# Exploring a minibinder against a Nocardioides Ig-like protein

The target was an Ig-like domain-containing protein from Nocardioides.

Target sequence: MTSLRLAPLLASVVLLAPTSHVAAPAAAASPAGERAVAHAGPDSDGDGLPDDGDGCPTVASSNPTGCPSASRRVSLTWLKGERRLQARVTSPVKACSARAKITLWRERADRDEKVVASIASHDGRRRFAGRGGARYHVTVSLAYSSGVAECGAATSRTVRVPR

Starting minibinder: QAELERELRRRLGPEQFRELKRFIRERARRDPYADDDDDDNEKQWLRLVIKRILHQSGSSLPPETIERIVRLAKELMRYYRREYRRRRRRRQ

Predicted starting complex, target first:
């Protein structure tokens, strides 16, 4: 006599739709922000900005973002066997080289022409096609890496693609 | 250019505009060949600059007004970049 084959009817409740979705992202606007009082949120690095207005709250910096500067370099080389231009961005700060936005320029007599902009690999590398006989260089522009650094601009030397 | 500066000075006030101008001129000097295409990263930088300036002066502005100031500041920064590029050509 197996009478306790219960019927758990209320599973439906589970669907309270945890919806809202927000469970995960509760970007929980932190409470402290609303008051804006003397302790209107911590100022961990003492630069006069509350942490919610400072890009790098734990690092003192005079940069407007509150984040320290990080230099970058960019090189451009012609890979003979692959017949491709290769750019490489390097920096002491990984966030400034990994996936950096690299712009390829074709040099012209009166001005440079933007060819394309592309995102580098995690190693800071990106390859481009080049037109035989043409001259190219690459740039990276000043970039803010949120929470990490103000990444410096850089320009490569010019590379001529062989015909 | 003069119209952009007048509008920015009007929205921010003279001292806050002077400080904003200092930051964007220096950025243009360091990066005069920056890509002009729509770059949200540069807009984010400008927002932080403007919010810092307002905070240091005890001011605040609505987000919509800050975004308008960001757009005007980008246009003014483009003007400064063109000037720095022109100056480099004359020195050569």
């Amino acid at each position: 006599m197996t009478s306790l084959r219960l019927a758990p009817l209320l599973a439906s409740v589970v669907l309270l739709a945890p919806t809202s979705h927000v469970a995960a992202p509760a970007a929980a606007a932190s409470p402290a922000g609303e008051r804006a009082v003397a302790h209107a949120g911590p100022d961990s690095d003492g630069d006069g900005l509350p942490d919610d207005g400072d890009g790098c709250p734990t690092v003192a910096s005079s940069n407007p973002t509150g984040c320290p500067s990080a230099s970058r370099r960019v090189s451009l080389t012609w890979l003979k066997g692959e017949r491709r231009l290769q750019a490489r961005v390097t920096s002491p700060v990984k966030a400034c080289s990994a996936r950096a936005k690299i712009t390829l320029w074709r040099e012209r007599a009166d001005r440079d022409e933007k060819v394309v902009a592309s995102i580098a690999s995690h190693d800071g590398r990106r390859r481009f096609a080049g037109r035989g006989g043409a001259r190219y260089h690459v740039t990276v522009s000043l970039a803010y890496s949120s929470g990490v650094a103000e990444c410096g601009a850089a320009t490569s030397r010019t590379v001529r693609v062989p015909r | 250019q003069a119209e952009l500066e007048r509008e920015l000075r009007r929205r921010l006030g003279p001292e806050q505009f002077r400080e904003l101008k200092r930051f964007i001129r220096e950025r243009a000097r360091r990066d005069p060949y920056a890509d002009d295409d729509d770059d949200d990263n540069e807009k984010q930088w400008l927002r932080l600059v403007i919010k810092r300036i307002l905070h240091q002066s005890g001011s605040s502005l609505p987000p919509e007004t800050i975004e308008r100031i960001v757009r005007l500041a980008k246009e003014l920064m483009r003007y400064y970049r063109r000037e720095y590029r022109r100056r480099r050509r004359r020195r050569q």

All structures and binding effects here were computed rather than measured, and they could be mistaken.

## Round 1

Binding was examined for the Ala34Asp/Asp35Trp/Asp37Glu variant, and the predicted result was a loss relative to the template, the best design so far (initially the starting one). Asp35 and Asp37, in a binder loop, had formed salt bridges with Lys114 on a target strand. In the shifted pose, Trp35 only grazed that lysine, Glu37 made no lasting contact, and position 34 still just brushed target Ser141. Losing the charge pairing probably hurt.

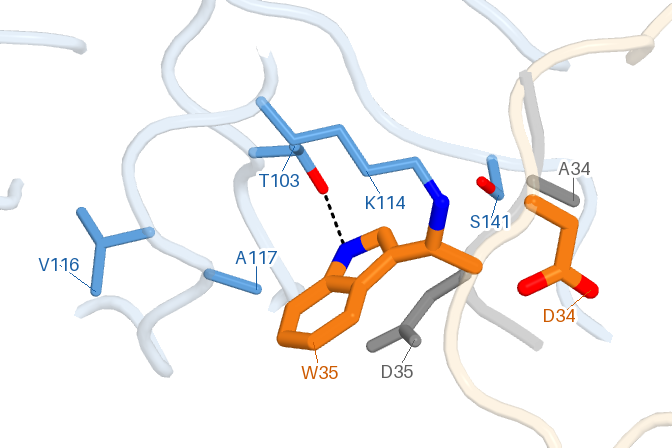
Asp35Trp and Ala34Asp near target Lys114 and Ser141, with the old binder overlaid on the new pose, old side chains gray, new ones orange and target residues blue. Only one of the repeated predictions is pictured each time, with dashes for its possible hydrogen bonds; the text counts only contacts that most of the models share.

## Round 2

Carrying Arg27Val, the binder formed a weaker predicted interaction than the template. From helix 2, Arg27 had both rested against target Leu142 and hydrogen-bonded to its backbone. Valine kept the packing, but its side chain cannot donate a hydrogen bond. New contacts from binder Asp31 and Trp45 apparently did not compensate.

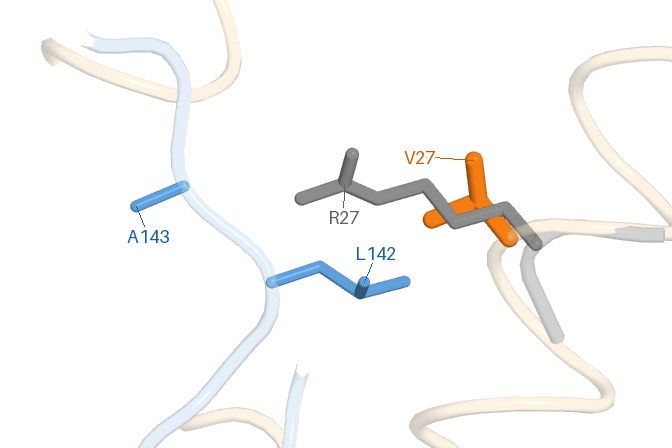
Arg27Val beside target Leu142 and Ala143.

## Round 3

Trp45Tyr was evaluated. This binder was predicted to bind more weakly than the template. Either ring, projecting from helix 3, lay against the target's loop residues Pro64 and Thr65, and binder Arg89 gained a hydrogen bond to the backbone of target Asp110. These contacts did not explain the loss.

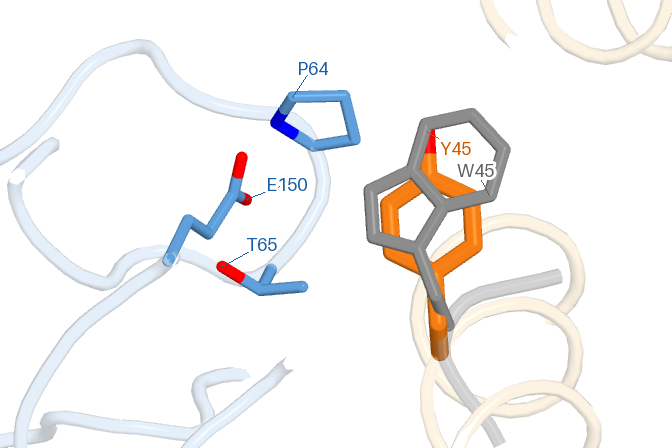
Trp45Tyr with target Pro64, Thr65 and Glu150.

## Round 4

For the Asp31Ser/Ala34Tyr/Arg52His variant, the computed result was a large loss in binding against the template. In the binder loop, Ser31 kept the hydrogen bond to target Leu142's backbone, and Tyr34 settled against target Ser141. On helix 3, however, His52 retained only target Pro64, giving up arginine's contact with Leu49 and its bond to the Asn63 backbone. Histidine's shorter reach may have mattered, though its effect was not isolated.

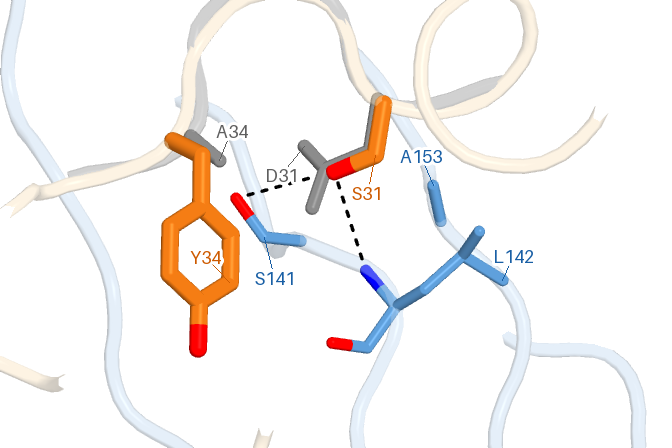
Asp31Ser and Ala34Tyr near target Ser141 and Leu142, with the old binder overlaid on the new pose.

## Round 5

With Asp31Asn, the modelled interaction was weaker than the template's, which remained the starting design. Asn31 still touched target Ser141 and Leu142 and added Ala153, but the hydrogen bond to the Leu142 backbone disappeared. The two side chains are similar in size, so aspartate's charged carboxylate may simply have been the better acceptor for a backbone NH.

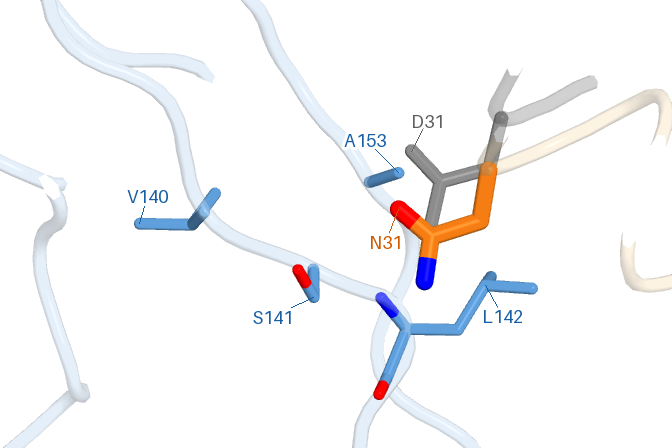
Asp31Asn among target Ser141, Leu142 and Ala153.

## Round 6

Phe23Arg, Arg27Thr and Arg30Pro were evaluated together. This binder was predicted to bind far more weakly than the template. No reliable pose emerged, so only the old contacts offered clues: along helix 2, Phe23 had covered target Pro64 while both arginines leaned on target Leu142. Charge at a greasy contact, a shortened side chain and a helix-breaking proline were all plausible liabilities.

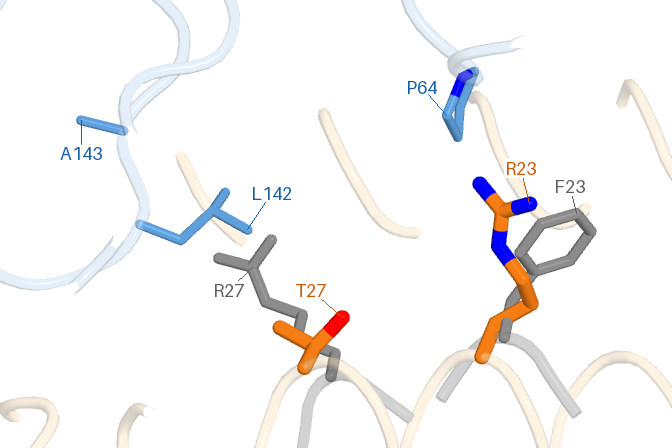
Arg27Thr and Phe23Arg with target Pro64, Leu142 and Ala143.

## Round 7

Binding of the Phe23Tyr/Asp31Trp/Asn41Val variant was examined, and the prediction fell far below the template. Its placement on the target was too uncertain to interpret. Previously, Phe23 had met target Pro64, while Asp31 and helix 3's Asn41 had hydrogen-bonded to the backbones of target Leu142 and Tyr144, respectively. Replacing those small polar groups with hydrophobic ones may have removed anchors that positioned the binder.

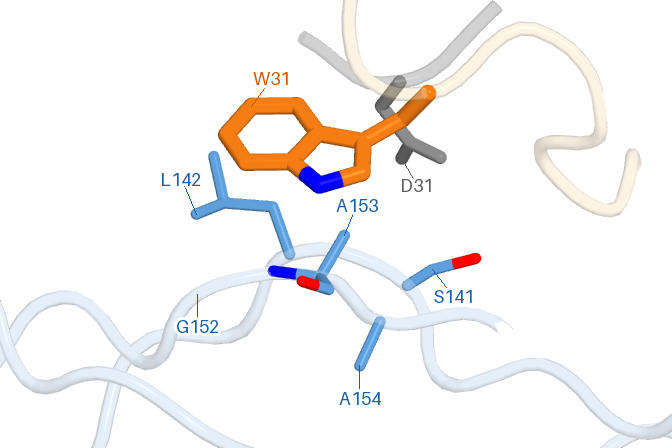
Asp31Trp near target Ser141, Leu142 and Ala153.

## Round 8

Carrying Val49Ile, the binder was expected to hold the target more weakly than the template did. Isoleucine, on helix 3, touched target Pro64 just as valine had, and binder Trp45 gained contact with target Tyr144. The contacts revealed no clear cause, although the extra carbon may have fitted poorly.

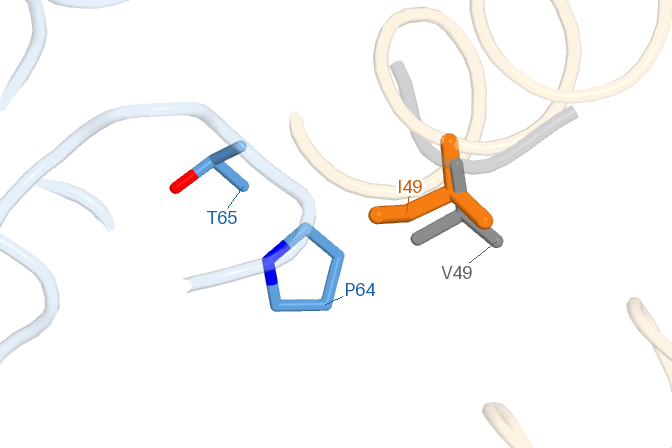
Val49Ile beside target Pro64 and Thr65.

## Round 9

Next evaluated was Asp31Gly/Asp35His/Arg52Gln. This binder's predicted binding was far weaker than the template's. The model could not dock it with confidence. The original residues had engaged the target's Leu142 backbone, Lys114 and Asn63 backbone, respectively, so several separate polar anchors were disturbed at once and none could be singled out.

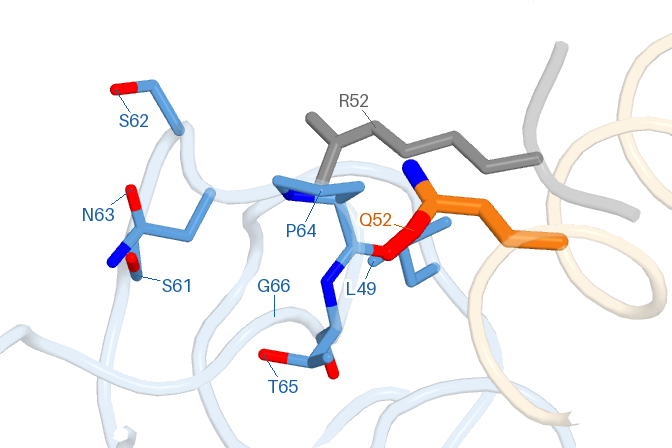
Arg52Gln with target Leu49 and the loop from Ser61 to Gly66.

## Round 10

Binding was examined for the Gln56Arg variant, and the predicted result was a gain over the template. Neither side chain at this helix 3 position made lasting contact with the target, so the effect was presumably indirect. Binder Gln44 and Arg47 now met target Leu49, and Trp45 reached target Tyr144. Meanwhile, binder Asn41 lost its packing against Tyr144, and Arg52 lost its packing against Leu49 and Pro64. Added positive charge might have suited the target's aspartate-rich loop. This design became the template.

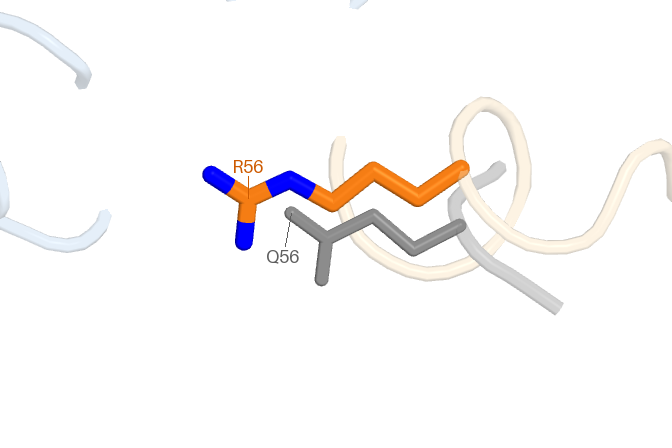
Gln56Arg, with no target residue close enough to be drawn.

## Round 11

With Phe17Leu, Ala34Gly and Glu42Asp, the computed interaction was much weaker than the new template's. Binder positions 17 and 42 stayed off the target, and 34 only skimmed target Ser141. Yet the pose moved, undoing the contact of binder Phe23 with target Pro64, the bond from Arg27 to target Leu142, and the packing of Asp35 on target Lys114. The replacements may have disturbed the binder's own helices or loop.

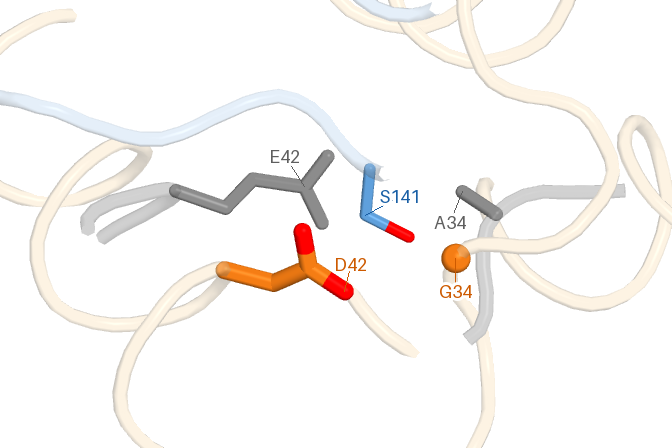
Ala34Gly and Glu42Asp, shown with target Ser141.

## Round 12

Trp45Tyr was evaluated again, now alongside Arg56. This binder was predicted to bind much more weakly than the template. Tyr45 kept target Pro64 and Thr65 and hydrogen-bonded to Glu150, but left Tyr144. The pose shifted, and binder Gln44, Arg47 and Leu48 all lost target Leu49. The new hydrogen bond apparently did not repay that lost packing.

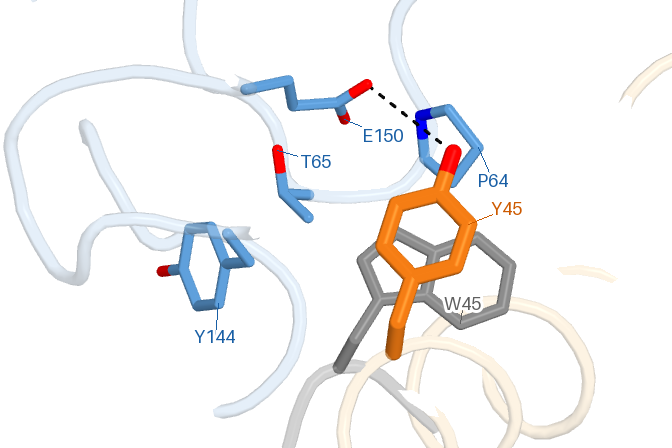
Trp45Tyr among target Pro64, Thr65, Tyr144 and Glu150.

## Round 13

For the Asp31Glu/Asp37Asn/Arg89Ser variant, predicted binding showed a loss relative to the template. The longer Glu31 kept the bond to target Leu142's backbone but lost one to Ser141, and binder Arg30 came away from Leu142. Neutral Asn37 could not maintain the salt bridge to target Lys114, a plausible cost. Position 89, in helix 4, had no stable target contact either way.

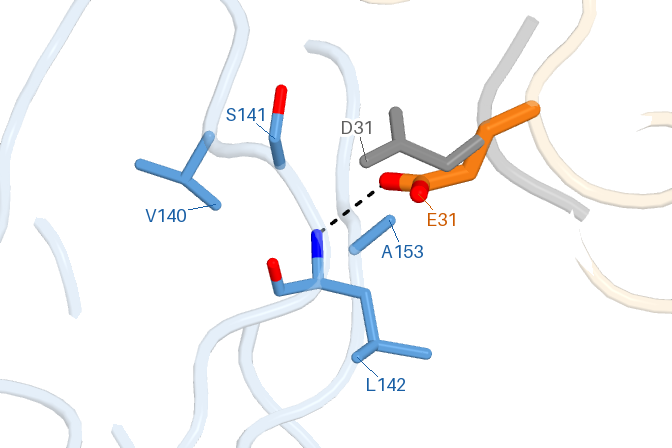
Asp31Glu near target Ser141, Leu142 and Ala153.

## Round 14

Carrying Lys21Arg, Trp45Tyr and Leu48Ala, the binder formed a stronger predicted interaction than the template. Position 21, on helix 2, stayed out of contact. Tyr45 lay against target Thr65 and Tyr144, releasing Pro64. Ala48 kept target Leu49, Thr65 and Tyr144 but no longer reached Pro50 or Gly53. Binder Gln44, Arg47 and Lys51 lost contacts with target Leu49, while Arg52 gained packing on target Thr65 and hydrogen bonds to the Ser61 and Pro64 backbones.

Since Trp45Tyr alone had lost twice, its companions evidently mattered. Perhaps the smaller alanine let helix 3 settle against the target loop, but no variant separated it from Lys21Arg. All three replacements entered the template.

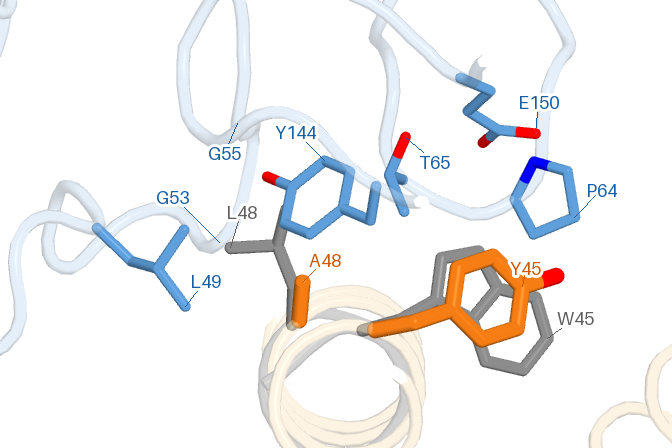
Leu48Ala and Trp45Tyr with target Leu49, Pro64, Thr65 and Tyr144.

## Round 15

Arg27Glu, Ala34Leu and Ala48Met were evaluated together. This binder was expected to bind far more weakly than the template. Glu27 lost the bond to target Leu142's backbone, Leu34 only brushed target Trp105 and Ser141, and Met48 traded target Leu49 for Pro64. As the pose shifted, binder Phe23, Arg30 and Asp31 also lost contacts. Charge reversal at 27 and renewed bulk at 48 could each have contributed.

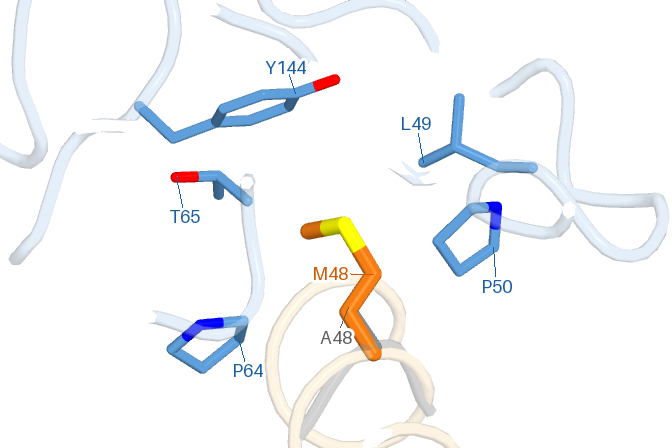
Ala48Met near target Leu49, Pro64, Thr65 and Tyr144, with the old binder overlaid on the new pose.

## Round 16

Binding was examined for the Phe23Gly/Arg27Ala/Ala34Val variant, and the computed result was a large loss relative to the template. Gly23 abandoned target Pro64, Ala27 scarcely reached target Leu142 and made no hydrogen bond, and Val34 remained marginal beside target Ser141. Stripping back helix 2 probably cost more than a new salt bridge from binder Arg30 to target Glu150 returned.

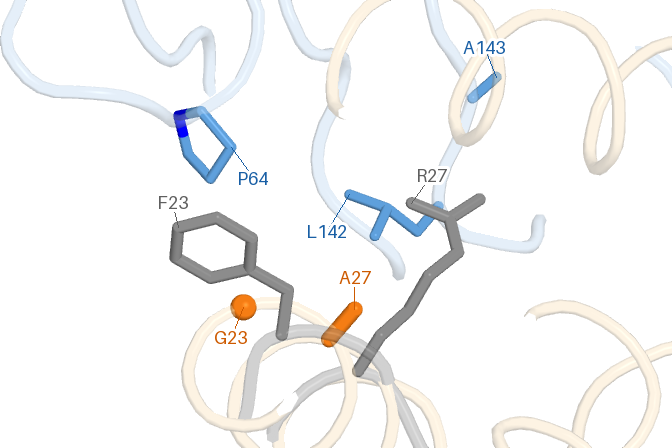
Arg27Ala and Phe23Gly with target Pro64, Leu142 and Ala143.

## Round 17

With Phe23Leu, Arg30Gln and Asp35Glu, the modelled interaction was weaker than the template's. Leu23 still covered target Pro64, but Gln30 hardly touched target Leu142, and binder Arg27 lost its backbone bond there. The template's Asp35 had paired with both target Lys101 and Lys114, whereas Glu35 paired only with Lys114. Side-chain geometry may therefore have mattered as well as charge.

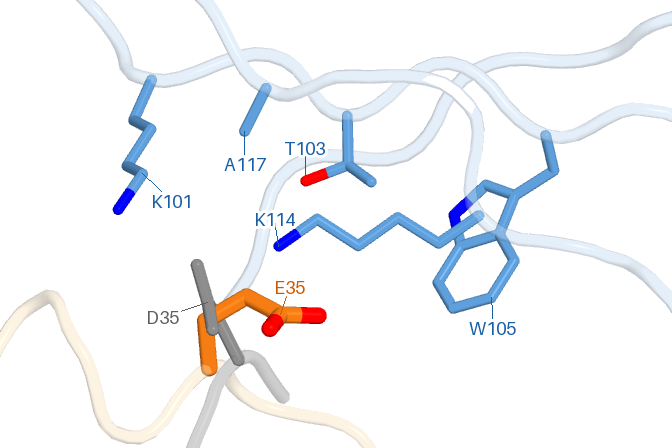
Asp35Glu near target Lys101, Trp105 and Lys114.

## What the predictions favor

The best design was that of round 14, which carried Lys21Arg, Trp45Tyr, Leu48Ala and Gln56Arg. It had a confidently modelled interface and was predicted to bind better than the start.

Final sequence: QAELERELRRRLGPEQFRELRRFIRERARRDPYADDDDDDNEKQYLRAVIKRILHRSGSSLPPETIERIVRLAKELMRYYRREYRRRRRRRQ

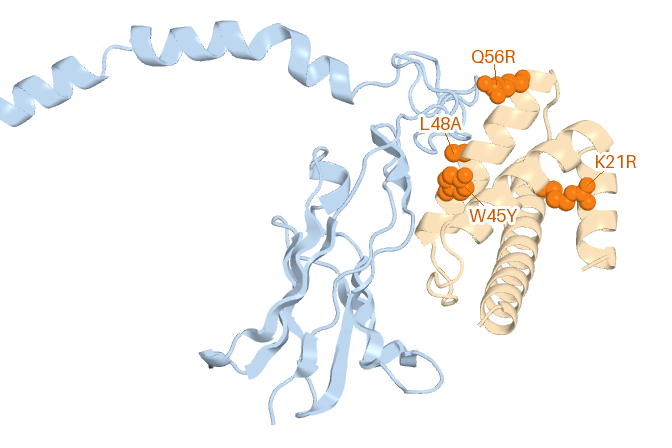
The final complex, with the target pale blue, the binder pale orange and the side chains that differ from the start as orange spheres.

Around target Leu142, the predictions favored Arg27 and Asp31, each combining packing with a hydrogen bond to the target backbone, supported by Arg30. Binder Asn41 extended that backbone bonding to target Tyr144. The target's Lys101 and Lys114 were best met by the short acids Asp35 and Asp37, though these were only changed in combinations.

Target Pro64 was covered by hydrophobic Phe23 and Val49, while Thr65 and Tyr144 accepted an aromatic ring at binder position 45. Tyrosine was favored there only alongside Ala48 and Arg21. Further along helix 3, the long Arg52 bonded to the backbone of the target's Ser61–Pro64 loop, and Lys51 paired with target Asp45 and Asp47. Arg56 helped without a steady contact of its own.

The predictions argued against removing the backbone hydrogen bonds, neutralizing the loop acids, trimming helix 2's contact residues or enlarging Val49. They also cautioned against treating peripheral positions as free: every variant that replaced Ala34 lost, although always with other changes present.